# Editing a minibinder against a spore coat U domain protein

The target was the spore coat U domain protein from Alkalilimnicola ehrlichii, possibly just one domain of it.

Target sequence: MKFRLLLALAALYPASMTAVAQTDTATFDVTATVDPTCTVDADNLVFGTYDPFSDTPLDENSEIRVQCTSDTPYDIGLDDGDNTGAEGERRMALADESDFLEYDLYHDNHGGTSWGDIDSGAELTGLSGTGSEQSYVVYGRIFAEQSVAVGNYVDTIEVTVKW

Starting minibinder: NEEEEEEREKKFKKELRKAQRQFNREQKELKKQHREMMKRSKEPEEREKIFKKYRKKKEEAFEKFREKVLKLYIKYMLQ

Backbone model:
Amino acid sequence: MKFRLLLALAALYPASMTAVAQTDTATFDVTATVDPTCTVDADNLVFGTYDPFSDTPLDENSEIRVQCTSDTPYDIGLDDGDNTGAEGERRMALADESDFLEYDLYHDNHGGTSWGDIDSGAELTGLSGTGSEQSYVVYGRIFAEQSVAVGNYVDTIEVTVKW
Amino acid sequence: NEEEEEEREKKFKKELRKAQRQFNREQKELKKQHREMMKRSKEPEEREKIFKKYRKKKEEAFEKFREKVLKLYIKYMLQ
């Protein structure tokens, strides 16, 4: 009588099959560019009534407002206007251009440093943007004792911000 | 004589006013053209070239005006 006992009980540790999540990753760049930029706005300079018999000049102020991106260096120039005389002087004109009233513009104080145009050597330099609006006084002066015709005198100045 | 000198001064002032008006019109036109060109341009290098060309034209027009005034002065005031 042959006894065949085949107990191949492999001691099977039941593998504790915890599902392990696998992950894979990649990256992509998100980019943007902010370029330096400036804007400018200016008030009219209104002198009012000029007394040609006064021995003192007529002084008045206006304002230029500049907003440039933070840390952007810039300069501000004022042109010579539309009625420049033969010596380069600024002048306001009657509507018929029959007479002229000499004046100038300064960036520090009346009668101080004349405010010239970009690349003239007399522009206002060394400025830097803050991201916010920055204000600059335009000091205007009509020189004393000019014998001129009665009427209204006008000139137009172009403000340039260069950055 | 004084009468002739007064007549030359009147002619000088008349011609000077004409030269001034021509120069003023030229400067206004240059400024207008410059504004129009700057409106169309967005590129920094192109904008710089436009400004430099404008400035050069302004300087040339001013030098022509100075030369005109000098010639008028010699013609009428230094005879």

All structures and binding effects here were predicted by computer, and none should be taken as an experimental result.

## Helix 1 and the target's E158

The first candidate carried F12→L, H34→R and R35→K, all in the binder's helix 1. What these edits did, basically, was boost predicted binding by a wide margin. The starting design had no reliable docking position, but now R34 and K35 both formed salt bridges with the target's loop residue E158, while L12 made no consistent contact. Two long, positive side chains plausibly suited that carboxylate, though no single edit could be credited. This became the running best, and all three edits carried forward.

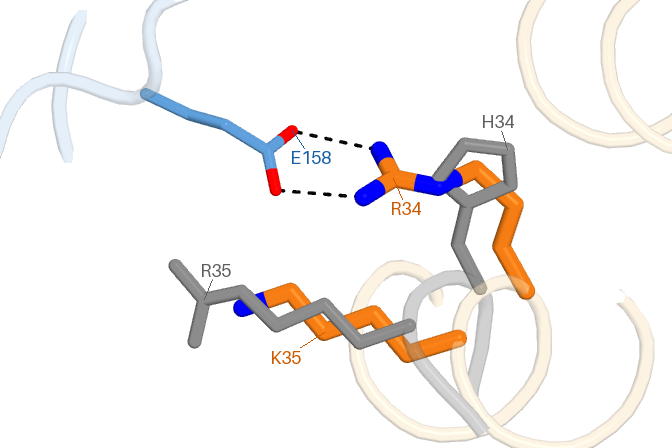
R35→K and H34→R by the target's E158, with old side chains in gray, new ones in orange and target residues in blue. Here and below, any dashes link polar atoms that lie close in one sampled model; a bond that most other predictions lack is treated as absent in the text.

## The target's loops around A86 and E97

Given K28→R in helix 1 with F62→H and F65→V in helix 2, predicted binding dropped. R28 still lay against the target's D82 and added a salt bridge to its E97. However, H62 traded packing on the target's A86 and G88 for a hydrogen bond to the G85 backbone, and V65 reached A86 but no longer G85. Although binder R66 gained contact with A86, thinner nonpolar cover over this loop may have been the cost.

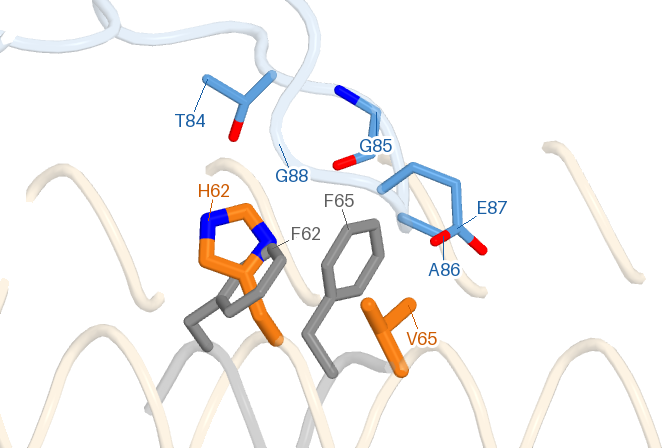
F62→H and F65→V beside target residues T84 through G88.

Next came R17→G, R21→L and E48→I. Predicted outcome: a large loss of affinity, with no dependable binding pose. In the running best, R17 rested on the target's S98, R21 bonded to its D96 backbone and E97 side chain, and E48 in helix 2 paired with its K162. The replacements could form neither salt bridge, and glycine tends to loosen a helix, so several causes were possible.

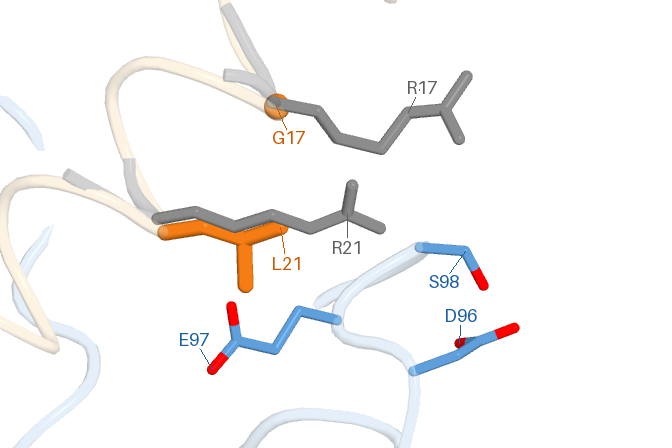
R17→G and R21→L laid onto the earlier pose, near target D96, E97 and S98.

What R17→H, R55→L and V69→F did was reduce predicted binding. H17 kept touching the target's S98 and added packing and a backbone hydrogen bond at E97. In helix 2, F69 sat on the target's A86 as valine had, while L55 stayed against its D119 but lost arginine's hydrogen bond to the I118 backbone. That missing bond, along with the missing charge beside an acidic loop, was a reasonable suspect.

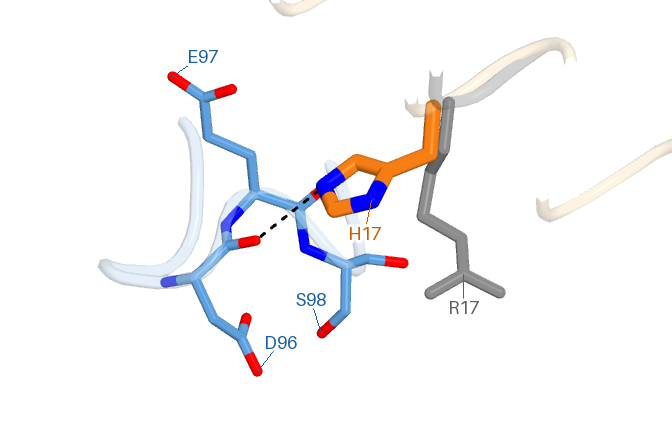
R17→H next to target D96, E97 and S98.

With R21→Y, K28→R and F62→D, modelled binding fell. Y21 only grazed the target's E97, giving up both of arginine's polar contacts, while R28 left the target's D82 to pair with E97. D62 replaced packing on the target's A86 and G88 with a negative charge near its D80, probably an unfavorable swap. Binder K58 also lost its salt bridge to the target's D117.

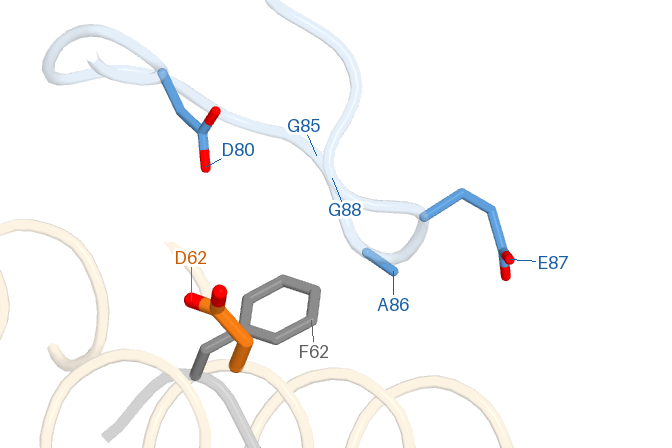
F62→D with target D80 and G85 through G88.

The next candidate combined Q20→F, K28→P and F62→Q. The prediction was a steep loss of affinity and no trustworthy pose. Q20, in helix 1, had hydrogen-bonded to the target's T84 backbone and R91 while leaning on its F100, and phenylalanine could supply neither bond. Proline at 28 also risked kinking the helix, and glutamine at 62 removed a nonpolar ring from the target's A86 and G88.

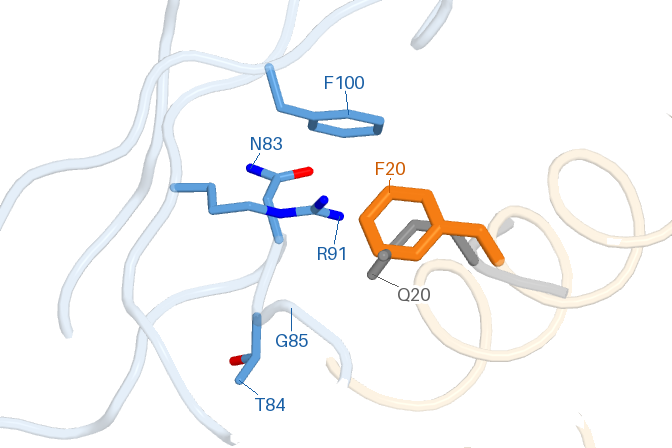
Q20→F among target N83, T84, G85, R91 and F100.

## Helix 2 along the target's loops

What R55→F, K58→L and R66→W did, basically, was cut predicted binding sharply, leaving the placement uncertain. R55 had bonded to the target's I118 backbone, K58 had paired with its D117, and R66 had just brushed its A86. Replacing three positive side chains with hydrophobic ones probably suited this aspartate-rich surface poorly.

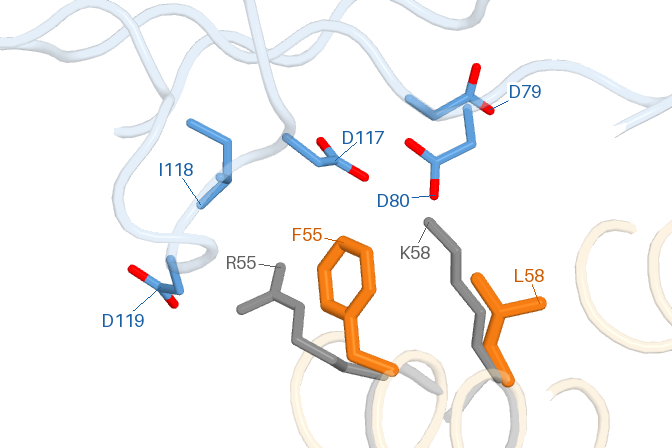
R55→F and K58→L overlaid on the earlier pose, with target D79, D80 and D117 through D119.

Computed binding, given R17→T, F62→Y and F65→H, went down, and the binder shifted on the target. T17 and H65 made no lasting contacts, and Y62 hydrogen-bonded to the target's D80 instead of covering A86 and G88. Binder Q20 slid away from the target's R91 and F100 toward its G85 and A86. The more polar rings may have held that loop less well, though the shorter residue at 17 could have contributed.

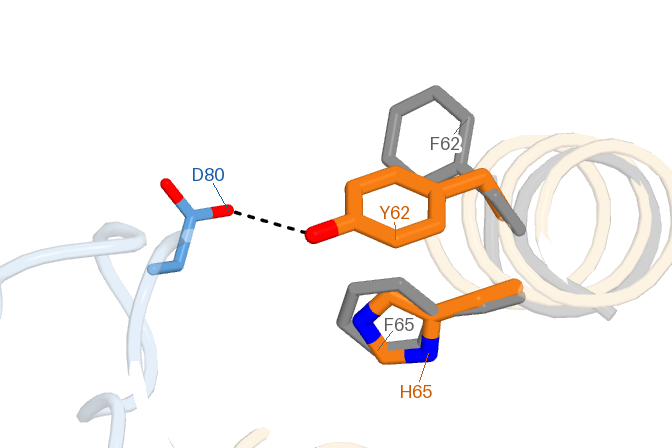
F62→Y and F65→H with target D80, the old binder laid onto the new pose.

## Helix 1 near the target's T84 and R91

Then came Q20→E, F23→T and K35→R. Expected outcome: much lower affinity, with no convincing pose. Glutamate has nearly glutamine's shape but lacks the amide NH2 that can donate a hydrogen bond, which may have mattered at the target's T84 backbone. F23 had only skimmed T84, and arginine at 35 could in principle still pair with the target's E158, but neither edit could be excluded as a cause.

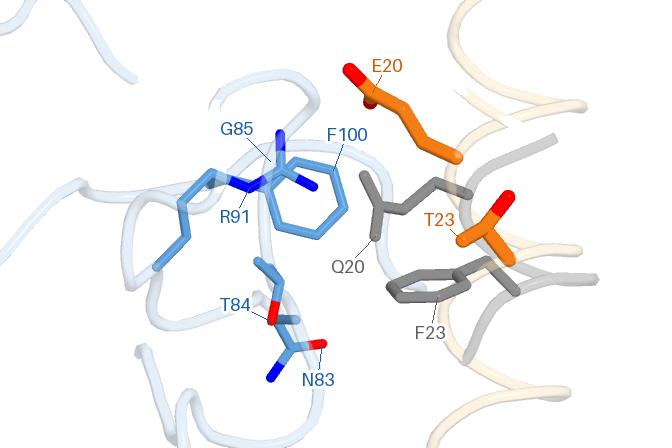
Q20→E and F23→T near target N83, T84, G85, R91 and F100.

The effect of R17→S, Q20→M and F51→S was to weaken predicted binding greatly, and again no pose was credible. Methionine kept roughly glutamine's length without the amide that bonded to the target's T84 and R91. The serines removed most of the bulk that R17 had laid on the target's S98 and that F51, in helix 2, had laid on its I118.

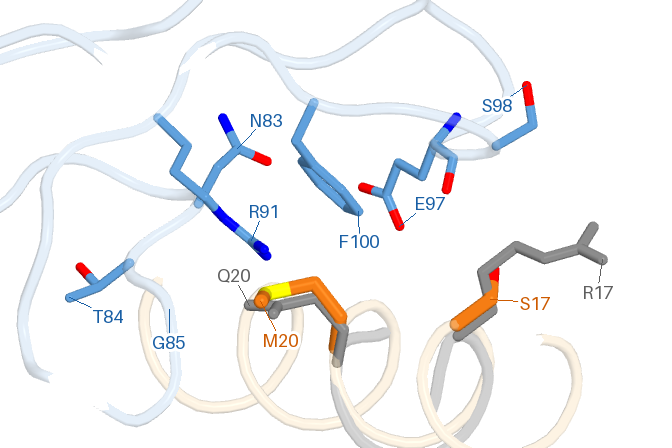
Q20→M and R17→S superimposed on the earlier pose, with target N83 through G85, R91, E97, S98 and F100.

Under F23→S, E48→D and F65→I, predicted binding plunged and the docking became unreliable. F23 and F65 had put rings along the target's T84, G85 and A86, and losing both may have left that loop poorly covered. Aspartate at 48 shortened the side chain that paired with the target's K162 but kept its charge.

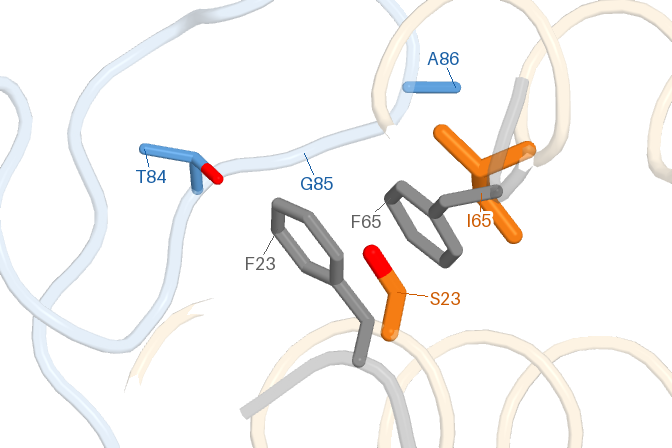
F65→I and F23→S beside target T84, G85 and A86.

## Helix 2 at the target's D117 to S120 loop

Another candidate took K28→P, F51→I and R55→L. The forecast was a large loss of affinity, without a settled pose. Proline again interrupted helix 1 where lysine had touched the target's D82. Isoleucine offered the target's I118 less surface than F51 had, and leucine could not make R55's hydrogen bond to that residue's backbone. Any of these could have contributed.

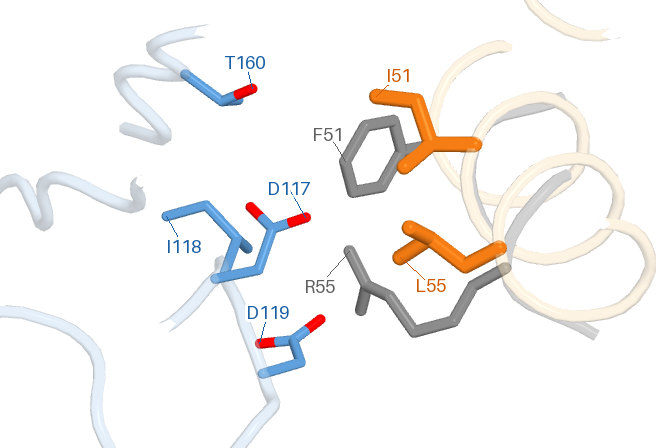
R55→L and F51→I placed on the earlier pose, with target D117, I118, D119 and T160.

What R21→A, K28→R and F51→W did, basically, was raise predicted binding substantially. Where F51 had packed only on the target's I118, W51 spread over D117, I118 and T160 and hydrogen-bonded to D119. Binder K52 gained a salt bridge to the target's D119, despite nearing its positive K162, and binder R55 took over the target's D117 from K58. A21 hardly reached the target's E97, but R28 now paired with it.

The broad indole ring was the likeliest contributor, since K28→R had also appeared in two weaker candidates, but it was never tested alone. This became the running best, with all three edits retained.

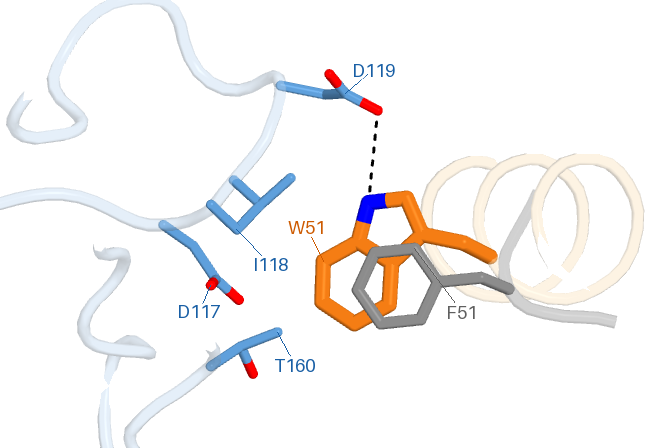
F51→W against target D117, I118, D119 and T160.

Predicted binding, given R40→K, E46→D and R55→H, declined. Positions 40 and 46 had no stable target contact before or after. H55 bonded to the target's I118 backbone but gave up the salt bridge to D117, which binder K58 reclaimed. Binder W51 lost its contacts with the target's D117 and D119, and K52 lost D119 too, suggesting that arginine at 55 helped hold this cluster together.

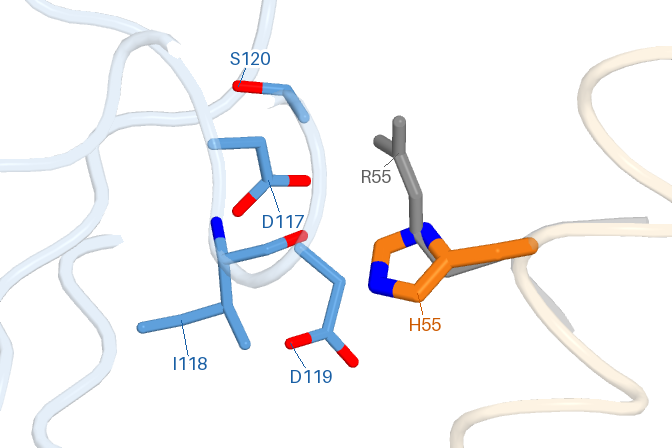
R55→H alongside target D117 through S120.

## Both helices over the target's T84 to G88 loop

Next were E15→A, E48→D and F62→L. Predicted outcome: a gain of affinity. Position 15 remained without a steady contact, and D48, like E48, paired with the target's K162 while sitting near its like-charged D119. L62 covered the target's A86 and G88 as phenylalanine had, so an aromatic ring was apparently unnecessary there.

Elsewhere, binder F23 settled onto the target's T84, R66 paired with its E87, and W51 moved its hydrogen bond from D119 to the I118 backbone, while K58 lost a salt bridge to the target's D80. These adjustments may have added up, but the contacts singled out no edit. All three joined the running best.

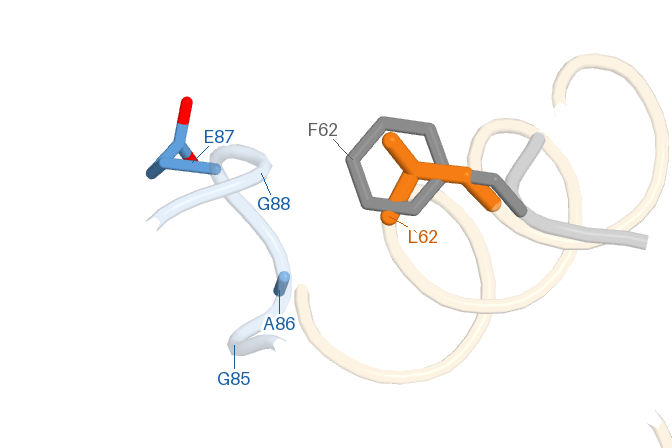
F62→L over target G85 through G88.

What R34→L, K35→R and F65→L did was lower predicted binding considerably. L34 lost the salt bridge to the target's E158, leaving only R35 paired with it. L65 touched the target's A86 but no longer G85, and binder R17 lost a hydrogen bond to the target's D96 backbone. Binder K58 regained the target's D80, which apparently could not offset the weaker hold at both E158 and G85.

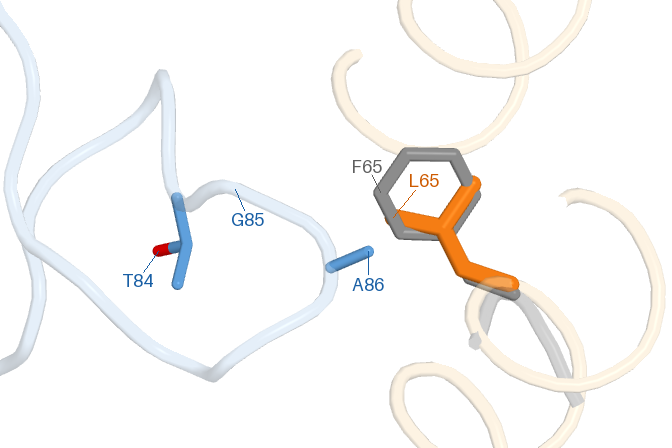
F65→L next to target T84, G85 and A86.

## What the predictions favored on this target

The overall best was the candidate that added E15→A, E48→D and F62→L. It had a confidently modelled interface and far better predicted binding than the start, and it also retained F12→L, R21→A, K28→R, H34→R, R35→K and F51→W.

Final sequence: NEEEEEEREKKLKKALRKAQAQFNREQRELKKQRKEMMKRSKEPEERDKIWKKYRKKKEEALEKFREKVLKLYIKYMLQ

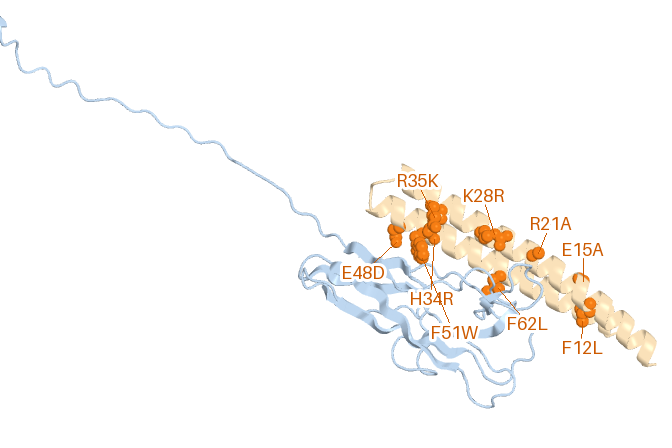
The whole final complex, with the target pale blue, the binder pale orange and side chains that differ from the start as orange spheres.

Since edits always came in threes, the preferences at individual positions are inferences. Above all, the predictions favored long, positive side chains facing the target's acidic loops. Binder R34 and K35 met the target's E158, R28 its E97, K31 its D79 and D82, K52 its D119, R55 its D117, and R66 its E87. The exception was binder position 48, where a carboxylate faced the target's K162.

Between those charges, the models favored tryptophan at binder position 51, spanning the target's D117, I118 and T160. The target's T84 to G88 loop suited nonpolar cover from binder F23, L62, F65 and V69. Glutamine at 20 linked the target's T84, R91 and F100, and arginine at 17 reached its D96 and S98.

The predictions argued against proline within helix 1, polar or acidic residues at 62, smaller side chains at 51, and removing the charge at 34. Every candidate that replaced binder R17, Q20, F23, R55 or F65 also had weaker predicted binding, so the models favored leaving those in place.